Designing a nanobody against a SUKH-3 immunity protein

The target is the SUKH-3 immunity protein of a toxin-antitoxin system: MDRRELRNILLHTGLSPEAFELEDVHEHVPLPPDFWFLRGSSGGRWEIGLYERGVYDVREIHDTEDAACRALHHALTGRPAPS

The starting nanobody, numbered sequentially along its chain, is: EVQLVESGGGLVQPGGSLRLSCAASGFRLHVHTTYWVRQAPGKGLEWVSEISPGGRYTKYPDSVKGRFTISRDNAKNTLYLQMNSLRPEDTAVYYCAKPRGFLGPGDFDYRGQGTLVTVSS

Structure prediction before any mutation:
Amino acid sequence: MDRRELRNILLHTGLSPEAFELEDVHEHVPLPPDFWFLRGSSGGRWEIGLYERGVYDVREIHDTEDAACRALHHALTGRPAPS
Amino acid sequence: EVQLVESGGGLVQPGGSLRLSCAASGFRLHVHTTYWVRQAPGKGLEWVSEISPGGRYTKYPDSVKGRFTISRDNAKNTLYLQMNSLRPEDTAVYYCAKPRGFLGPGDFDYRGQGTLVTVSS
Repeated sequence: MDRRELRNILLHTGLSPEAFELEDVHEHVPLPPDFWFLRGSSGGRWEIGLYERGVYDVREIHDTEDAACRALHHALTGRPAPS
Repeated sequence: EVQLVESGGGLVQPGGSLRLSCAASGFRLHVHTTYWVRQAPGKGLEWVSEISPGGRYTKYPDSVKGRFTISRDNAKNTLYLQMNSLRPEDTAVYYCAKPRGFLGPGDFDYRGQGTLVTVSS
């Protein structure tokens, strides 16, 4: 699963589009005050976490985009991502 | 689909307390900033509290600060408003809400019927 697939899944779950940010795929200007994020990090890794009022709280680091996308899907929906 | 169901309103004397509940379905409360808003008879909507998705940040207008407390139970997917030291001016229909879209013009999703709070002697 990549970020484009994740975006499409999340938009069909009734989430506000501004509730999440997916680097290079689903971003907002101006930044919303609070959102869940998935972004690239050093060493080719991927971070997921929660941004609130100026503070990024990185919750998980994953070696692949697929693993990060599946983790964020679970965090936001409480369910595993579709295979 | 997305539903918000408010409960816990009623008639209470000045100085009394009530706890309102908002049961959410169709989405997880921790995903969005969520709000309590109220509408007094003949008045517009007034925001009375908000809680951030992580729960770290809460906000209240001066009119209720120190008397009202927003909280959330993620396991029950339920938002609460504890109202203490109630005054006649707090009489209103209370709604819970989530944003429909951040950049939409005043676009809150408050789809419940609300719950009536009446503060009177």

Nothing here is measured, and every structure and outcome is a computed prediction.

What happens when the binder takes the CDR1 mutation His32Tyr? The modelled interaction gets stronger. Both residues hydrogen-bond to the backbone of target Ser16 and rest against it, but tyrosine trades histidine's contact with target Leu15 for one with Ala19. The longer aromatic side chain may fit this patch better. This variant becomes the parent sequence, the design on which new mutations are made.

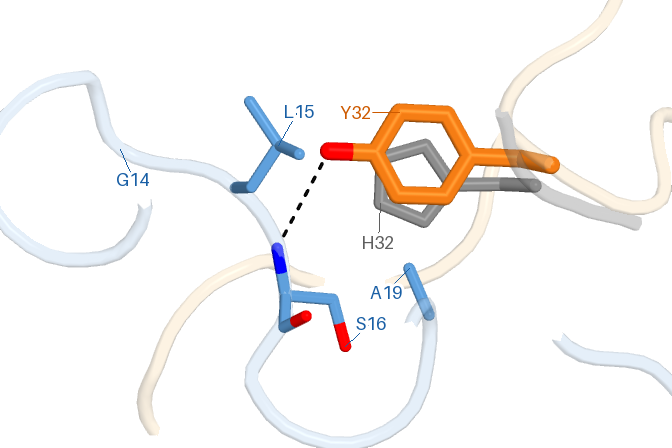
His32Tyr is shown with the old side chain in gray, the new one in orange, and target Gly14, Leu15, Ser16 and Ala19 in blue. Here and below, any dashes link polar atoms that lie close in one sampled model; the text counts only contacts that most of the models share.

What does Leu103Tyr do in CDR3? It leaves the modelled interaction about the same. Neither leucine nor tyrosine makes a lasting contact with the target in this setting, and the mutation is not kept.

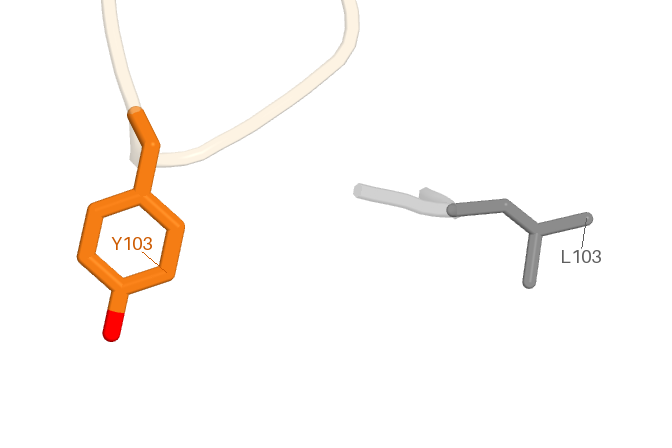
Leu103Tyr is shown with the old binder laid onto the new pose and no target residue near enough to draw.

How do Pro53Ile in CDR2 and Gly101Ser in CDR3 fare together? They strengthen the modelled interaction, and both enter the parent sequence. Proline lies against target Asp34 and Leu50; isoleucine also reaches Phe35 and Glu52, and its backbone hydrogen-bonds to Asp34. The backbones of binder Gly55 and Arg56 gain hydrogen bonds to target Glu52. Binder Ser101 only grazes target Ser16 and Glu18, so the contacts point toward CDR2, though the two effects are not separated.

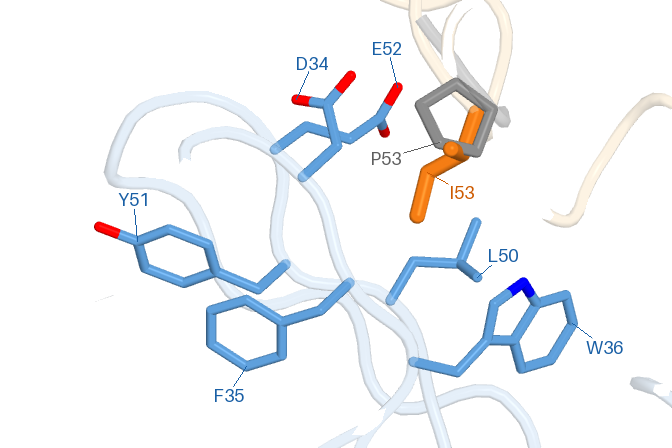
Pro53Ile is shown with target Asp34, Phe35, Trp36, Leu50, Tyr51 and Glu52.

What comes of Arg28Met in CDR1? The modelled interaction is essentially unchanged. Arginine skims the target from Ala75 to Gly78, while the uncharged methionine settles against Thr77 and Gly78. Closer contact brings no clear benefit, so the parent sequence keeps arginine.

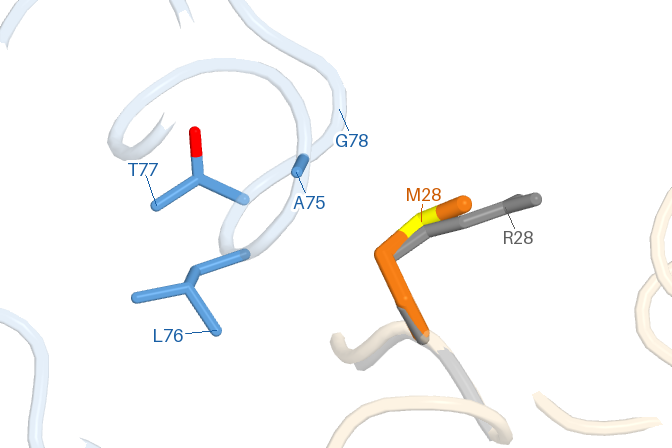
Arg28Met is shown beside target Ala75, Leu76, Thr77 and Gly78.

What if Ser52Thr, Gly54Val and Ser101Asn are combined? The modelled interaction becomes much weaker, and the variant is dropped. Binder positions 52 and 54 still hydrogen-bond to target Glu52, and position 101 stays peripheral. However, Glu52 loses its packing with binder residues 52 and 53 and its bond to binder Gly55, while binder Ile53 loses its backbone bond to target Asp34. The added branched side chains may distort this compact CDR2 turn.

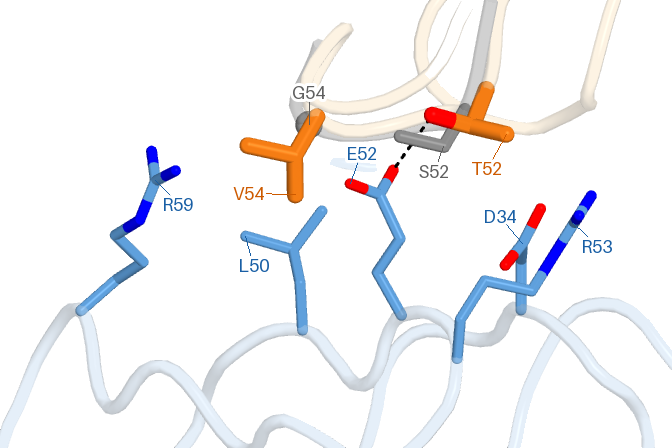
Gly54Val and Ser52Thr are shown with target Asp34, Leu50, Glu52, Arg53 and Arg59.

How does CDR1 respond to Arg28Lys with Val31Leu? The modelled interaction weakens sharply, so neither is kept. Lysine gives up arginine's light contacts, and leucine extends valine's contact with target Leu76 to Leu15 and Trp36. Yet binder His30 loses its backbone hydrogen bond to Trp36, and binder Ser52 and Ile53 no longer press against target Glu52. One possible reading is that the larger leucine nudges its neighbours out of place.

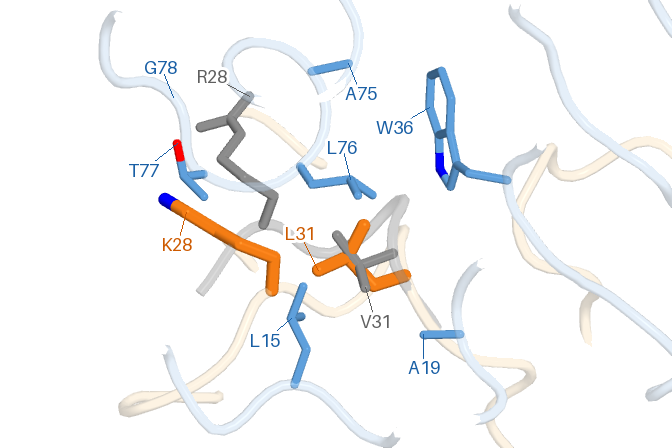
Val31Leu and Arg28Lys are shown with target Leu15, Ala19, Trp36 and Ala75 through Gly78.

What follows from Glu50Asp and Gly55His in CDR2? The result is a far weaker modelled interaction, and the parent sequence stands. The shorter aspartate retains the salt bridge to target Arg53, but target Glu52 loses its backbone hydrogen bonds from binder positions 55 and 56 and its contact with Ile53. Glycine allows backbone angles that other residues resist, which this turn may need.

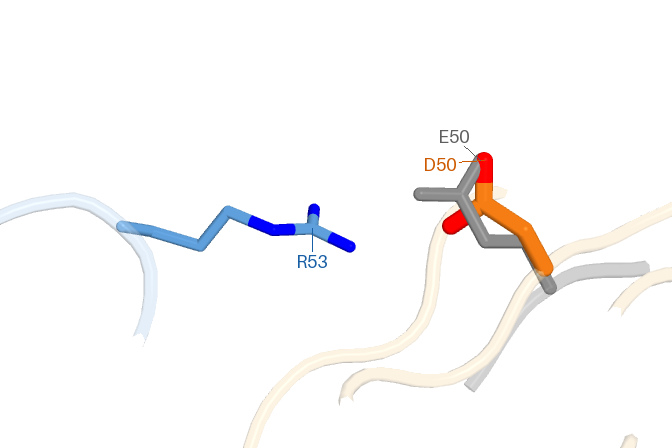
Glu50Asp is shown with target Arg53.

Where do His30Trp and Ser52Lys lead? They make the modelled interaction much weaker and are discarded. In the parent sequence, His30 hydrogen-bonds to target Trp36 and Ala75, and Ser52 to target Glu52. The variant cannot be placed reliably on the target, so its contacts are unknown. Lysine might seem a natural partner for glutamate, but either replacement could be too bulky.

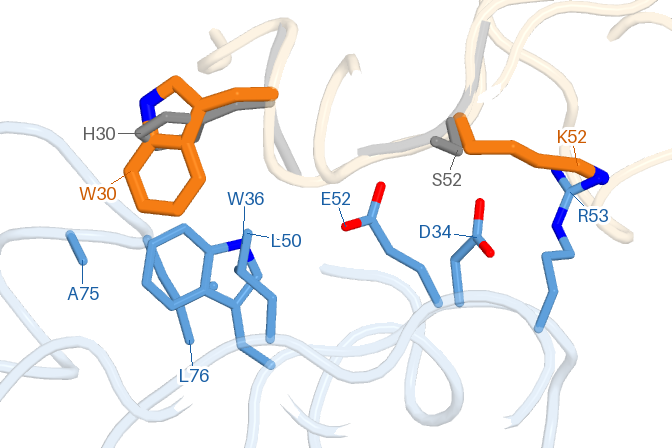
His30Trp and Ser52Lys are laid onto the earlier pose, near target Asp34, Trp36, Glu52 and Ala75.

What is the effect of Arg28His with Arg56Tyr? The modelled interaction again weakens greatly, and neither is carried forward. Histidine brushes the same target stretch as the arginine it replaces. Tyrosine, however, only grazes target Glu52, where binder Arg56 supplies a backbone hydrogen bond along with salt bridges to target Glu52 and Asp57. Losing these polar contacts at an acidic patch is a plausible cause.

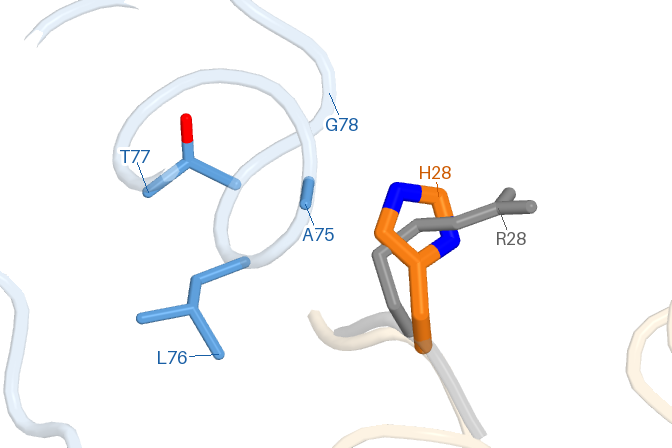
Arg28His is shown beside target Ala75, Leu76, Thr77 and Gly78.

How about Tyr32Phe together with Gly54Pro? This variant has a much weaker modelled interaction and is set aside. The binder adopts a different pose: position 32 leaves target Ser16 and Ala19 for Leu50 and Glu52, while position 54 leaves target Glu52 for Leu15 and Thr77. Phenylalanine lacks tyrosine's hydroxyl and proline lacks a backbone NH, so either may remove a hydrogen bond that sets the orientation.

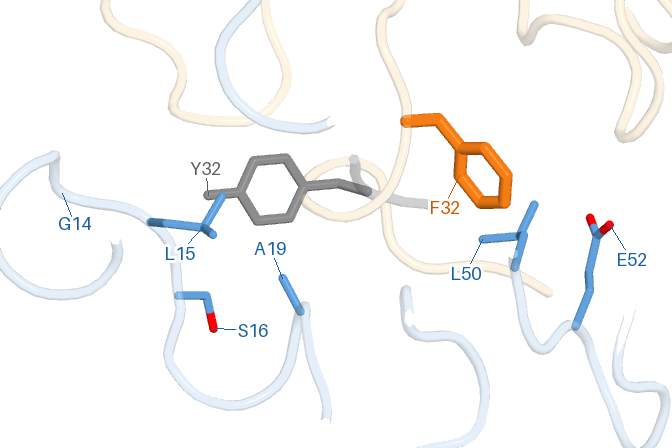
Tyr32Phe is shown with target Gly14, Leu15, Ser16, Ala19, Leu50 and Glu52.

What happens with Arg28Ile, Val31Lys and Thr33His, all in CDR1? The modelled interaction gets far weaker, and the parent sequence is retained. No dependable pose emerges, so only the old contacts offer clues. Binder Val31 sits against the hydrophobic target Leu76, probably a poor place for a charge, and histidine may not reproduce the hydrogen bond from binder Thr33 to target Asp34.

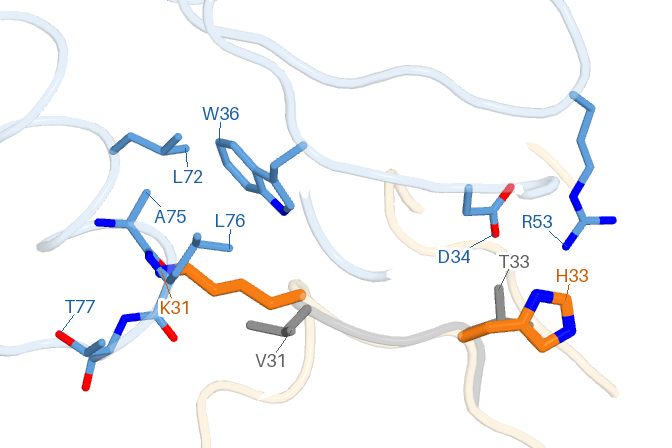
Val31Lys and Thr33His are laid onto the earlier pose, near target Asp34, Trp36, Arg53 and Leu76.

What do two tryptophans, Ile53Trp and Leu103Trp, do? They weaken the modelled interaction considerably and are not adopted. The variant's placement is uncertain. In the parent sequence, Leu103 has no lasting contact, whereas Ile53 nestles among target Asp34, Phe35, Leu50 and Glu52, a space that may be too small for an indole ring.

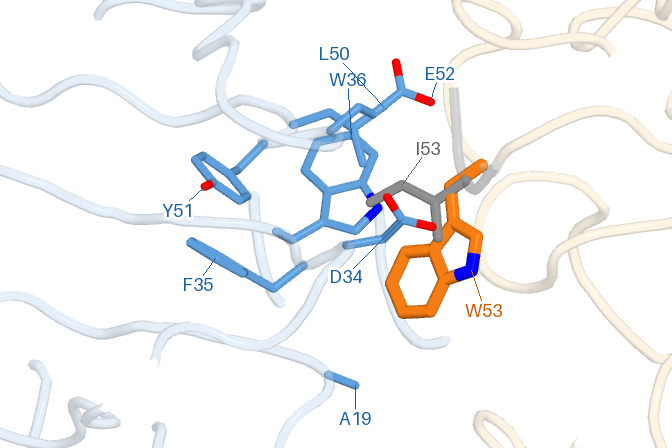
Ile53Trp is shown with target Ala19, Asp34 through Trp36, and Leu50 through Glu52.

How does Tyr32Ala fare on its own? The modelled interaction is much weaker, so tyrosine stays. Alanine loses both the hydrogen bond to the backbone of target Ser16 and the packing against Ser16 and Ala19, and binder Ile53 slips from target Glu52. As a single mutation, this directly shows that the tyrosine side chain matters to the prediction.

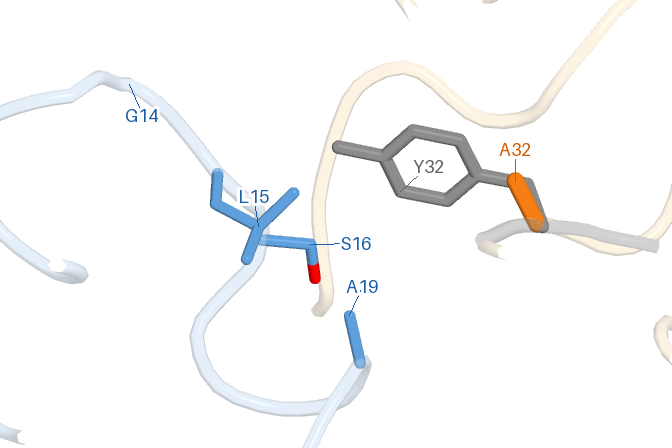
Tyr32Ala is shown with target Gly14, Leu15, Ser16 and Ala19.

And what of Phe102Leu in CDR3? The modelled interaction holds roughly steady. Phenylalanine only brushes target Glu18 and leucine has no persistent contact, so there seems little to lose in this setting. The parent sequence keeps Phe102.

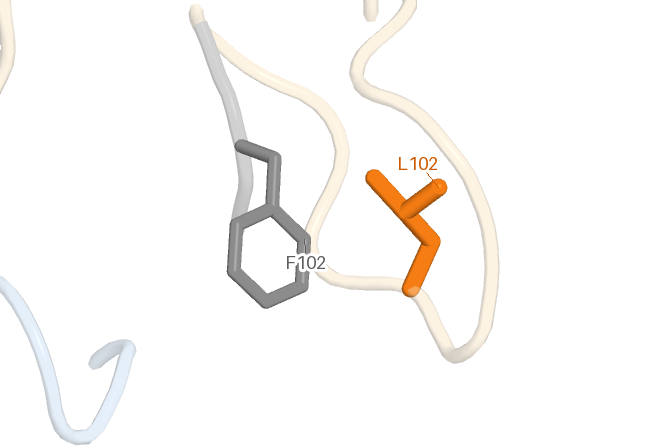
Phe102Leu is shown with the old binder laid onto the new pose and no target residue within drawing range.

What results from pairing Val31Ala with Ile53Arg? The modelled interaction weakens steeply, and both are left behind. There is no trustworthy pose to inspect. Alanine presumably covers less of target Leu76 than valine does, while arginine brings a long, charged side chain to where isoleucine meets the hydrophobic target Phe35 and Leu50. Either could be responsible.

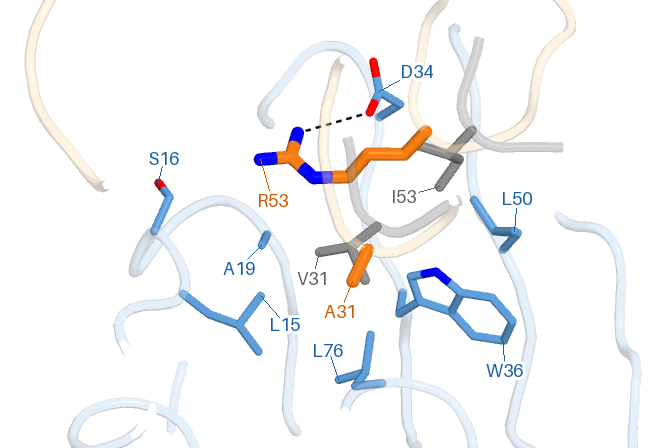
Ile53Arg and Val31Ala are shown with target Leu15, Ser16, Ala19, Asp34, Trp36, Leu50 and Leu76.

What happens when His30Asn, Leu103Tyr and Gly104Ser come together? The modelled interaction gets stronger, and all three join the parent sequence. Binder Asn30 keeps the backbone hydrogen bond to target Trp36 but drops histidine's packing there and its bond to target Ala75. Unlike leucine, binder Tyr103 lies against target Glu18, Pro30 and Pro32 and hydrogen-bonds to the Pro30 backbone; aromatic rings often pair well with prolines. Binder Val31 gains contact with target Leu15, and binder Arg56 with target Glu52 and Val55. Since Leu103Tyr alone makes no difference, its engagement appears to depend on Asn30, Ser104 or both, although position 104 has no lasting contact before or after.

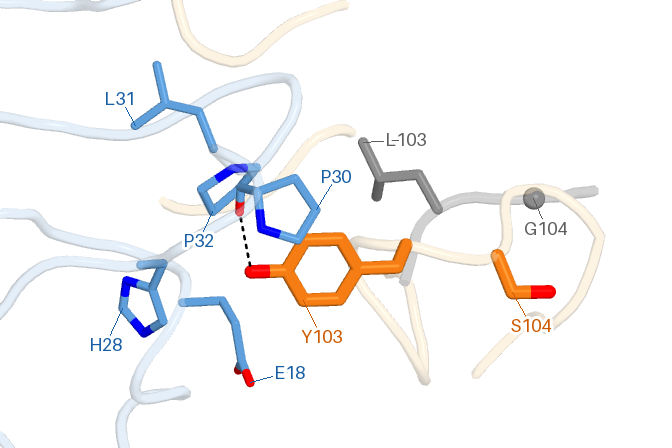
Leu103Tyr and Gly104Ser are shown with the old binder laid onto the new pose, near target Glu18, His28, Pro30, Leu31 and Pro32.

How do Ile53Phe, Arg56Ser and Tyr103Leu play out? The modelled interaction becomes far weaker, and the variant is rejected. Phenylalanine trades isoleucine's contact with target Glu52 for Ala19. Serine hydrogen-bonds to Glu52 but lacks arginine's packing there and on target Val55, and leucine loses all of tyrosine's contacts. Binder Asn30 gains a bond to target Ala75, but binder Tyr32 releases target Ser16 and binder Tyr57 leaves target Glu52. The losses span all three loops, and no single mutation can be blamed.

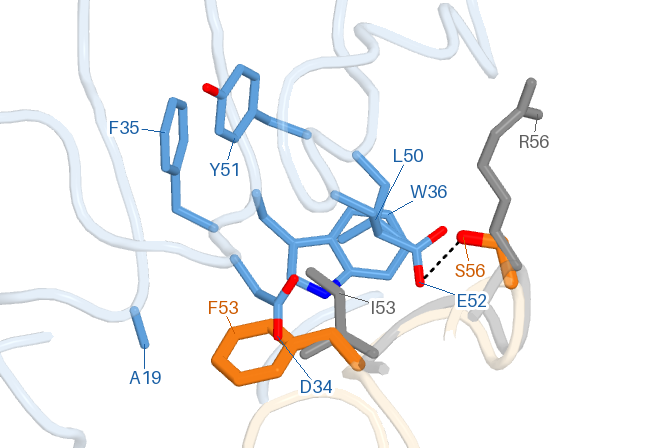
Ile53Phe and Arg56Ser are shown with target Ala19, Asp34 through Trp36, and Leu50 through Glu52.

The best design overall carries His30Asn, His32Tyr, Pro53Ile, Gly101Ser, Leu103Tyr and Gly104Ser. Its interface is confidently predicted, and its modelled interaction is far stronger than that of the starting nanobody.

Its sequence is: EVQLVESGGGLVQPGGSLRLSCAASGFRLNVYTTYWVRQAPGKGLEWVSEISIGGRYTKYPDSVKGRFTISRDNAKNTLYLQMNSLRPEDTAVYYCAKPRSFYSPGDFDYRGQGTLVTVSS

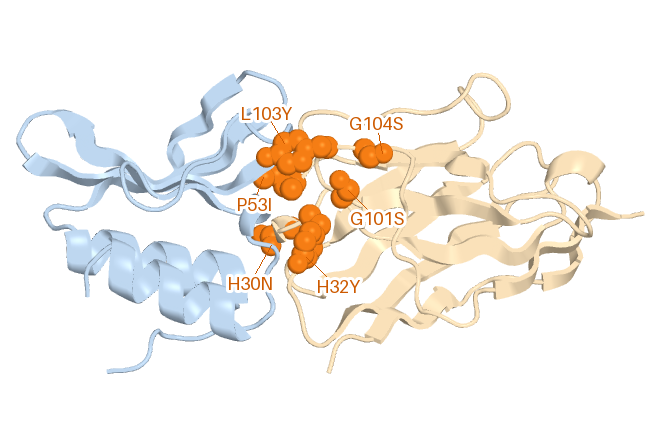
The final complex is shown with the target in pale blue, the binder in pale orange and the side chains that differ from the start as orange spheres.

For this target, the predictions favor a CDR2 that surrounds target Glu52. The binder uses a small hydrogen-bonding Ser52, the backbones of Gly54, Gly55 and Arg56, and packing from Arg56 and Tyr57. A medium-sized hydrophobic Ile53 fits against target Phe35 and Leu50, and the acidic binder Glu50 pairs with target Arg53.

In CDR1, they favor Tyr32 for bonding and packing at target Ser16, a compact hydrophobic Val31 against target Leu15 and Leu76, and hydrogen bonds from Thr33 to target Asp34 and from the backbone of position 30 to target Trp36. In CDR3, the aromatic Phe102 and Tyr103 cover the target around Glu18 and Pro32, an arrangement seen only with binder Asn30 and Ser104 present.

The predictions disfavor shrinking binder Tyr32 to alanine. They also disfavor variants that crowd or stiffen the CDR2 turn, put an aromatic or charged residue at position 53, or replace Val31 or Arg56, though these warnings come from combined mutations and are less certain for any one position.